# Editing a minibinder against a DUF4440 protein

The starting design is a 69-residue minibinder, and its target is a DUF4440 domain-containing protein from Enterobacterales. All structures and binding effects here are model predictions, not experimental findings.

Target: MNDDIAALLALEQRRQQALIRADVPALRALLAEDLTHIHSTGLVHTKAQFIQHIQTMGGFADISRAEPEVQVYGDIALLTGPTRNTVRLLDSGQEAVREGFSTLIARRTATGWEILLSQLTPFKQRRKA

Starting binder: QSIRERLEEYYQEYYDYFILIFRALFGDELFSEDEDEDDFDFSKLTPEMQREIEREFLLSMKKNRGKLQ

Here is the predicted structure of the unmutated complex.
Amino acid sequence: MNDDIAALLALEQRRQQALIRADVPALRALLAEDLTHIHSTGLVHTKAQFIQHIQTMGGFADISRAEPEVQVYGDIALLTGPTRNTVRLLDSGQEAVREGFSTLIARRTATGWEILLSQLTPFKQRRKA
Amino acid sequence: QSIRERLEEYYQEYYDYFILIFRALFGDELFSEDEDEDDFDFSKLTPEMQREIEREFLLSMKKNRGKLQ
Repeated sequence: MNDDIAALLALEQRRQQALIRADVPALRALLAEDLTHIHSTGLVHTKAQFIQHIQTMGGFADISRAEPEVQVYGDIALLTGPTRNTVRLLDSGQEAVREGFSTLIARRTATGWEILLSQLTPFKQRRKA
Repeated sequence: QSIRERLEEYYQEYYDYFILIFRALFGDELFSEDEDEDDFDFSKLTPEMQREIEREFLLSMKKNRGKLQ
């Protein structure tokens, strides 16, 4: 239990860094081959589509969140909690912030854990301090 | 595929970038005055606005990809 929670929190940290850096080898290693990624707009991507999406956008400028809640159920785990994701236009330096509740489902592998599902449910409020 | 249809795809996949580009081109007043940002109305875009948005979107994404190199 405690070893699983530590491994899942480390997986989340690697996920955030890979998304910020657009680190495709890291993404391939941490995402399940049968990944379902659900964008805040409801658009659904496979693993290949999501990796291409990250390559095209050039990664996030920032991902900021408190440590997610982790719940382990055998070979499946939930990582849940708020997140504040930032993108930036390189020309103007203008930023857009997307805040929402992040839901991740992880699946146990022979060597650790991988992300099986990722979804962001955007908050309807304008801003949270 | 029409320009409008491509813009709808950009919006669905790259929402935050689409919104930033729209605001940069046309200002916050035109976008957010009486609309929820989740309910963007593509039918109100003139053909010229659509071409401008697509041009800027494609340029911005090319630059973002160049950052990775």

The binder lays residues 12 to 21, spanning the end of helix 1 and part of helix 2, across a surface of target strands and helix, including the hydrophobic Met57, Val87 and Leu89. Binder helix 3 and its tail reach the target's Gln55 to Gly58 stretch and its Leu90–Asp91 loop. Each mutant is made from the current lead, initially this design.

## Tyr11Arg + Ser60Met

Binder Tyr11 grazes the target's Thr41, and Ser60 grazes its Leu89. Following these edits, the complex shows severely impaired predicted binding. No reliable pose emerges, and such faint original contacts do not explain the loss.

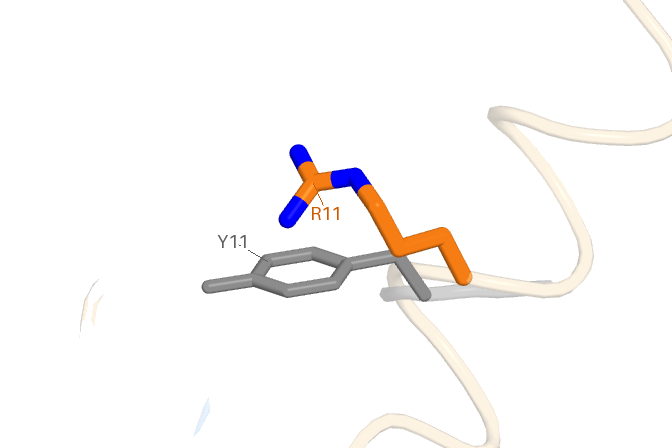
Tyr11Arg overlaid on the lead's pose, with no target residue in range; close-ups show old side chains gray, new ones orange and target residues blue. Dashes in these pictures mark polar contacts in a single prediction; the text goes by what most predictions agree on, which may be fewer bonds.

## Gln12Val + Ile21Ala

Binder Gln12 hydrogen-bonds to the target's Thr41 through both backbone and side chain, while Ile21 rests against its Leu89. Put simply, the pair is predicted to make the binder stick far less tightly. Val12 keeps only the backbone bond, and Ala21 loses the target, although binder Met61 gains target Met57. Uncovering the hydrophobic leucine is a plausible cost.

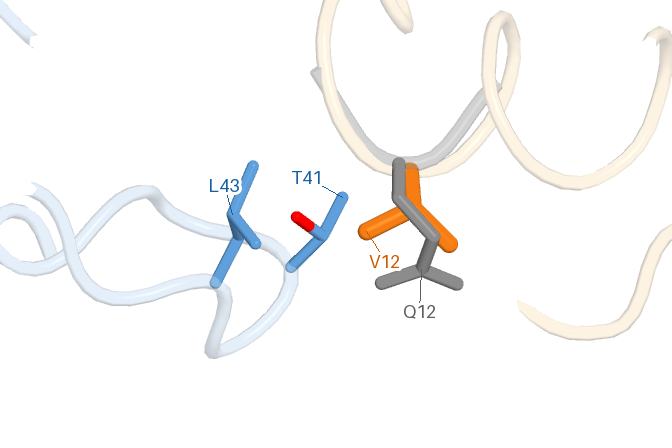
Gln12Val beside target Thr41 and Leu43.

## Tyr15Gln + Asn64Tyr + Arg65Leu

Binder Tyr15 lies against target Thr41 and Arg98, Asn64 hydrogen-bonds to the backbone of target Met57, and Arg65 meets target Gln55 and Thr56. These edits render the binder much less potent at binding in the model. Its placement becomes uncertain, perhaps because a ring and a compact hydrogen-bonding amide disappear together.

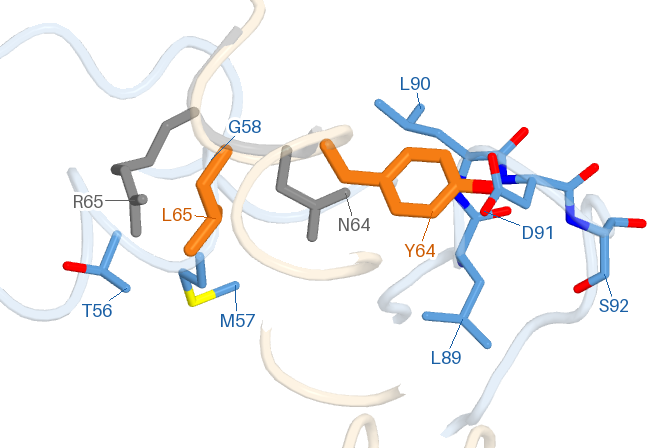
Asn64Tyr + Arg65Leu overlaid near target Thr56, Met57 and Leu90.

## Asn64Ser + Arg65Ser + Leu68Phe

Binder Asn64 and Arg65 hold the target's Gln55 to Met57 stretch, and Leu68 touches its Ala22 and Gly58. This mutant is computed to bind far more weakly than the current lead. It has no dependable pose; serine may be too short to replace either longer side chain.

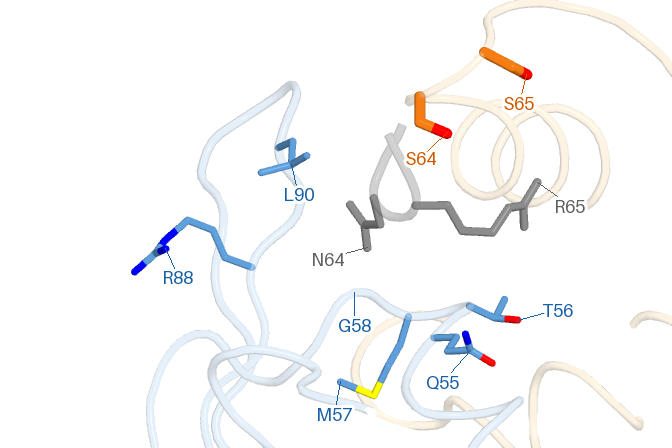
Asn64Ser + Arg65Ser overlaid near target Gln55, Thr56 and Met57.

## Tyr17Gln + Leu20Tyr

Binder Tyr17 covers target Met57, Val87 and Leu89 and hydrogen-bonds to the Met57 backbone. Leu20 nestles against target Leu89 and Gln94 to Ala96. Following the edits, predicted binding is greatly impaired. The model cannot settle on a pose. Glutamine probably covers the hydrophobic patch poorly, and tyrosine may crowd the leucine's place.

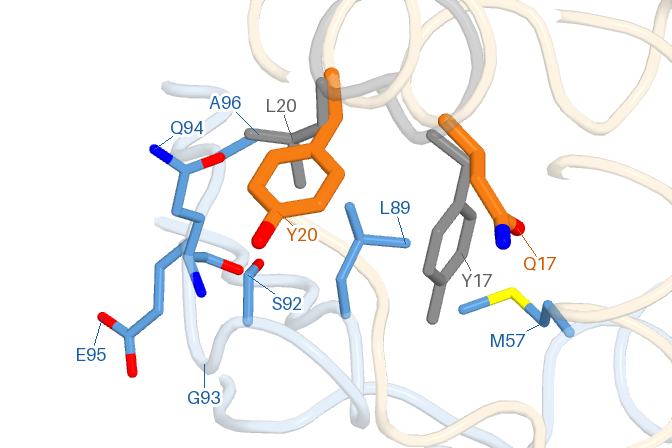
Tyr17Gln + Leu20Tyr overlaid near target Met57, Leu89 and Ala96.

## Leu20Tyr + Ser60Ile + Asn64Val

Binder Leu20 and, marginally, Ser60 touch target Leu89, while Asn64 bonds to target Met57. In short, this mutant is expected to stick much less tightly. No trustworthy pose remains. A ring at 20 is again suspect, but valine at 64 also cannot make a side-chain hydrogen bond.

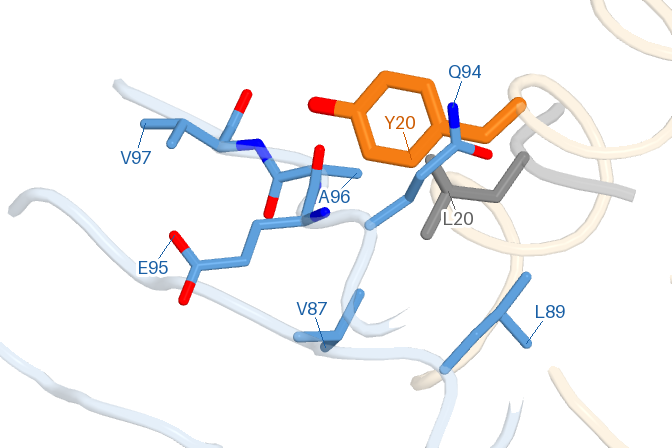
Leu20Tyr overlaid near target Leu89, Gln94 and Ala96.

## Lys63Val + Lys67Glu

Binder Lys63 forms a salt bridge with target Asp91. Lys67 hydrogen-bonds to the backbone of target Gly58 and touches its Leu90. The edits leave the binder far less potent at binding, by prediction. The pose is unresolved, possibly because removing positive charge and adding negative charge suits the acidic loop badly.

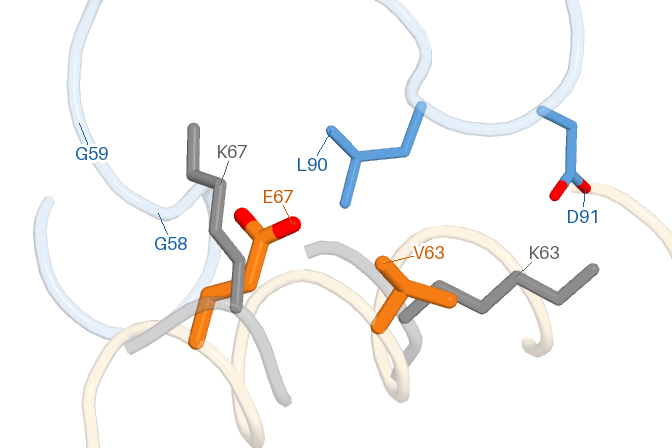
Lys63Val + Lys67Glu overlaid near target Gly58, Leu90 and Asp91.

## Glu37Pro + Leu68Gln

Binder Glu37 sits in a loop without lasting target contact, and Leu68 touches target Ala22 and Gly58. This mutant is predicted to bind more strongly than the current lead, and replaces it. Gln68 retains only Ala22, while binder Asn64 gains target Leu90. Pro37 makes no contact but might stiffen its loop; the two effects cannot be separated.

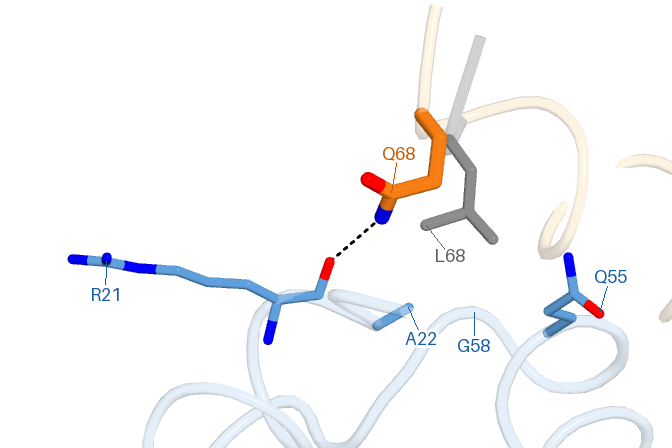
Leu68Gln near target Arg21, Ala22, Gln55 and Gly58.

## Glu13Arg + Tyr14Arg

Binder Glu13 lies against target Leu43, His45 and His53, hydrogen-bonding to the last. Tyr14 covers target His53, Thr56 and Met57. Following these edits, modelled binding is sharply impaired. No credible pose is found. Arginines likely replace both a histidine's acidic partner and a packing ring poorly.

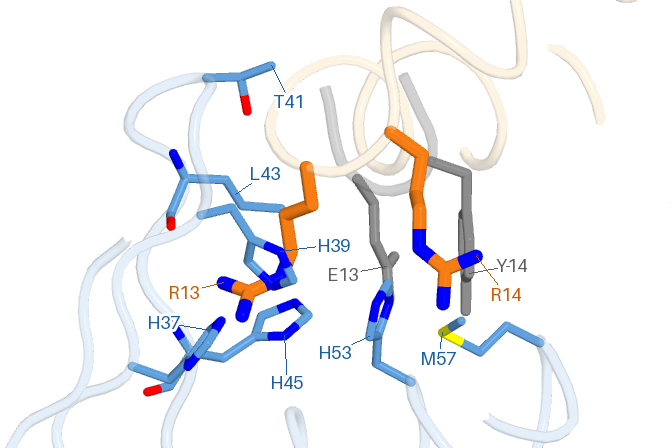
Glu13Arg + Tyr14Arg overlaid near target His45, His53 and Met57.

## Asn64Gly + Arg65Phe + Gln68Asp

Binder Asn64 now hydrogen-bonds to the backbone at target Met57, Arg88 and Leu90. Arg65 touches target Thr56, and Gln68 its Ala22. Put simply, the model has this mutant sticking far less tightly. It cannot be placed reliably, plausibly because glycine removes the amide bridging separate target segments.

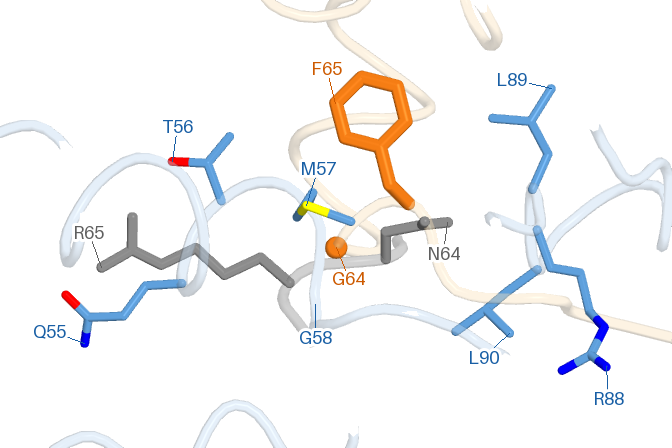
Asn64Gly + Arg65Phe overlaid near target Thr56, Met57, Arg88 and Leu90.

## Tyr15Phe + Glu35Ala + Gly66Lys

Binder Tyr15 rests against target Thr41 and Arg98; Glu35 and Gly66 have no persistent target partner. The edits render the binder more potent in predicted binding, and all carry forward. Phe15 keeps the same partners, suggesting that the hydroxyl is dispensable. Ala35 and Lys66 make no steady contact, so the contacts leave the gain unexplained.

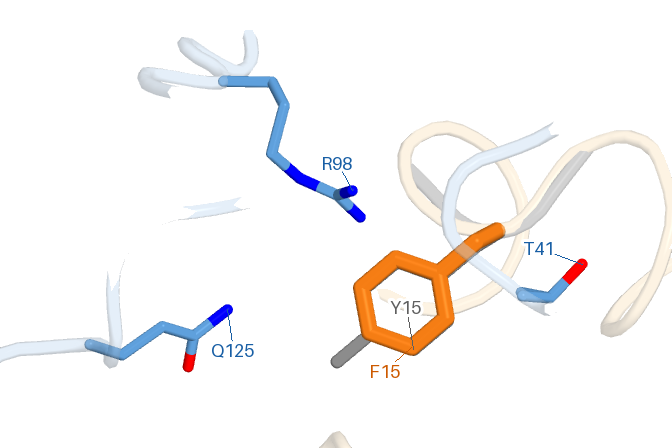
Tyr15Phe near target Thr41, Arg98 and Gln125.

## Tyr11Phe + Ser32Gly

Binder Tyr11 only brushes target Thr41, and Ser32 has no regular target contact. This mutant is computed to bind more weakly than the current lead. The new residues behave much like the old, so any cause may lie within the binder, such as a floppier loop.

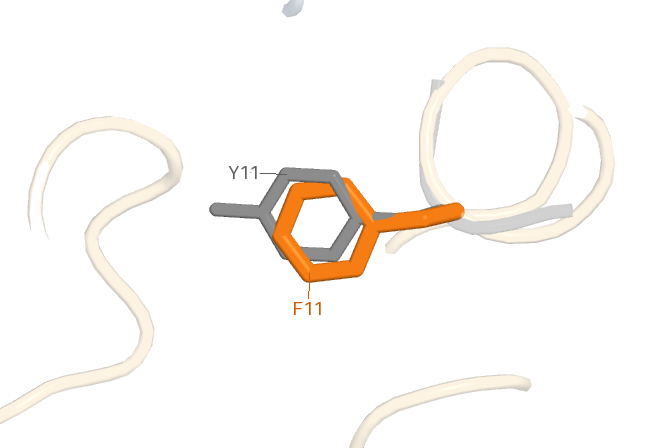
Tyr11Phe, with no target residue near enough to draw.

## Tyr14Lys + Leu20Phe

Binder Tyr14 covers target His53, Thr56 and Met57, while Leu20 fits beside target Leu89 and Ala96. Following the edits, the complex shows greatly impaired predicted binding. The pose is uncertain. Losing the ring at 14 and adding one at 20 both echo earlier losses, and either could be responsible.

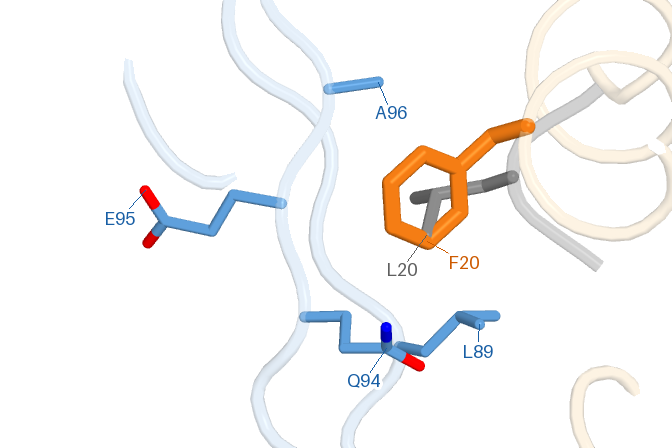
Leu20Phe overlaid near target Leu89, Gln94, Glu95 and Ala96.

## Glu13Met + Tyr14Val + Glu29Arg

Binder Glu13 and Tyr14 share the target's His53, whereas Glu29 makes no lasting target contact. Simply put, this mutant is expected to stick much less tightly. No convincing pose appears. Hydrophobicity alone seems insufficient here: methionine lacks the carboxylate, and valine lacks the ring's reach.

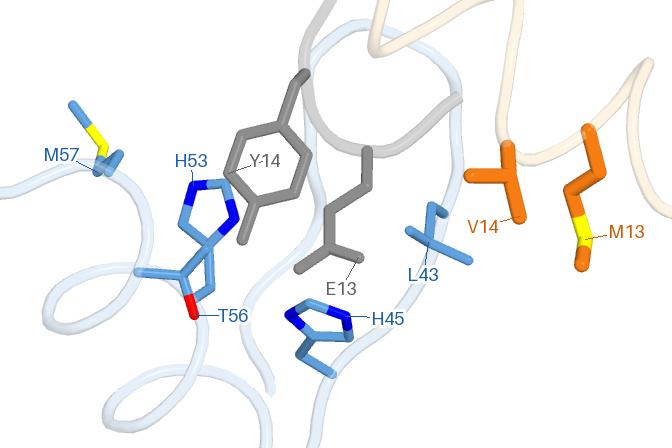
Glu13Met + Tyr14Val overlaid near target Leu43, His53 and Met57.

## Gln12Leu + Phe22Ala

Binder Gln12 now holds target Thr41 through its backbone alone, and Phe22 has no steady target contact. The pair renders the binder more potent at binding in the model, giving a new lead.

Leu12 keeps the backbone bond and binder Ala22 stays out of contact, but the far end rearranges. Binder Ser60 hydrogen-bonds to target Asp91, Arg65 makes a backbone-to-backbone bond with target Thr56, and Lys66 reaches the target's Ala22. Meanwhile binder Lys63 loses its salt bridge, Lys67 leaves target Leu90, and Gln68 leaves target Ala22. The benefit may therefore be indirect, through a reseated tail.

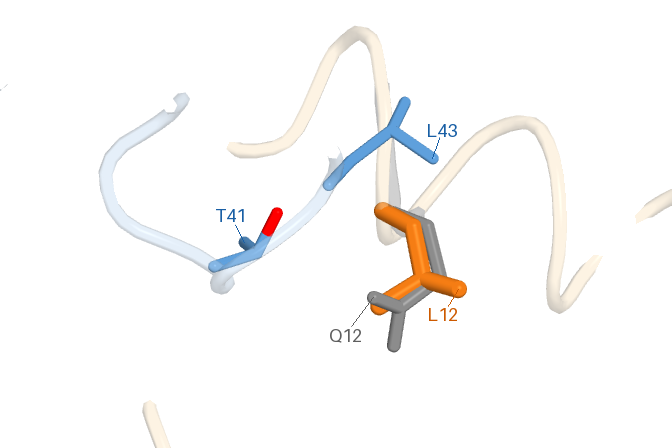
Gln12Leu beside target Thr41 and Leu43.

## Leu12Gln + Phe15Tyr + Lys66Gly

These edits restore starting residues. Binder Leu12 bonds to target Thr41, and Phe15 touches target Thr41 and Arg98. Lys66 lies against target Ala22 and Gly58, its backbone bonded to that of target Gln55. The mutant is predicted to bind far more weakly than the current lead.

The pose shifts: Gln12 and Tyr15 merely skim target Leu43, and Gly66 disengages. Binder Asp16, Tyr17 and Ser60 lose target Ala96, Leu89 and Asp91, respectively. Residues tolerated earlier may no longer suit this arrangement.

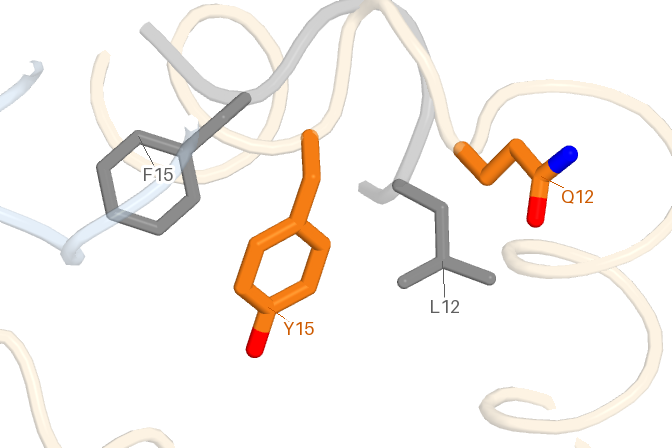
Leu12Gln + Phe15Tyr with the old binder overlaid on the new pose and no target residue in range.

## Ile21Leu + Lys66Asn

Binder Ile21 touches target Leu89, and Lys66 holds target Ala22, Gln55 and Gly58. Following these edits, computed binding is heavily impaired. Leu21 still meets Leu89, but Asn66 lets go. Binder Lys63, Lys67 and Gln68 regain their earlier contacts, while Asn64 stops resting against target Leu90 and Arg65 loses its backbone bond. This tentatively implicates position 66 in seating the tail.

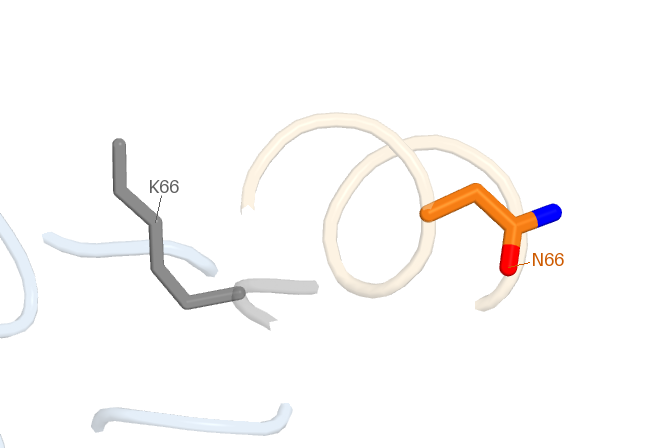
Lys66Asn with the old binder overlaid on the new pose and no target residue in range.

## Leu12Lys + Lys66Arg

Binder Leu12 bonds to target Thr41, while Lys66 sits by target Ala22, Gln55 and Gly58. Put simply, the edits are predicted to make the binder stick far less tightly. The pose moves, leaving Lys12 glancing off target Leu43 and Arg66 unengaged. Binder Asn64 trades its bond to target Met57 for one to Gln55, and Asp16 and Ser60 lose target Ala96 and Asp91. Positive charge at 66 may not suffice, though Lys12 could equally cause the shift.

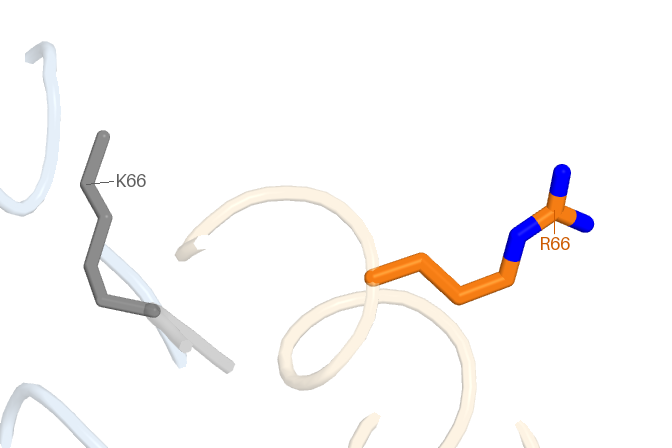
Lys66Arg with the old binder overlaid on the new pose and no target residue in range.

## The final design

The best design carries Gln12Leu + Tyr15Phe + Phe22Ala + Glu35Ala + Glu37Pro + Gly66Lys + Leu68Gln. It is predicted to bind far better than the start, with a confidently modelled interface.

Final binder: QSIRERLEEYYLEYFDYFILIARALFGDELFSEDADPDDFDFSKLTPEMQREIEREFLLSMKKNRKKQQ

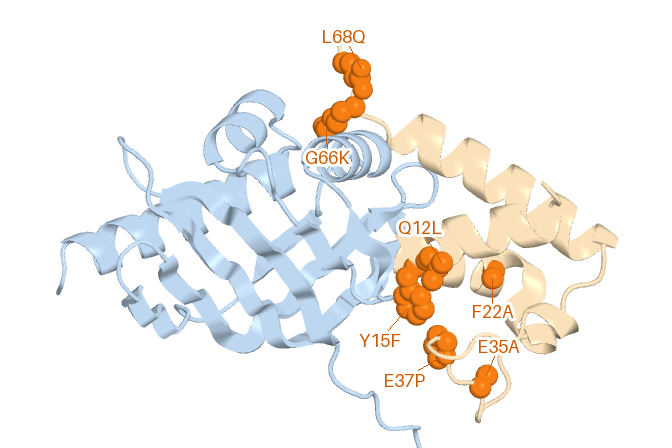
The final complex, with target pale blue, binder pale orange and changed side chains as orange spheres.

## What this target wants

Every mutant combines edits, so individual preferences are inferences. The predictions favor binder Tyr17, Leu20 and Ile21 covering the hydrophobic patch around target Leu89, with Glu13 and Tyr14 flanking target His53. Beside target Thr41 and Arg98, they favor leucine at binder position 12, a ring at 15, and the unedited Asp16, which forms a salt bridge to the arginine.

At the other end, they favor binder Asn64 bonding to target backbone, Ser60 and Lys63 beside target Asp91, and Arg65, Lys66 and Gln68 along the target's Gln55 to Gly58 stretch. They disfavor rings at binder position 20, shrinking 21, losing the acid at 13 or the rings at 14, 15 and 17, making 63 and 67 less positive, and replacing Asn64 or the seated Lys66.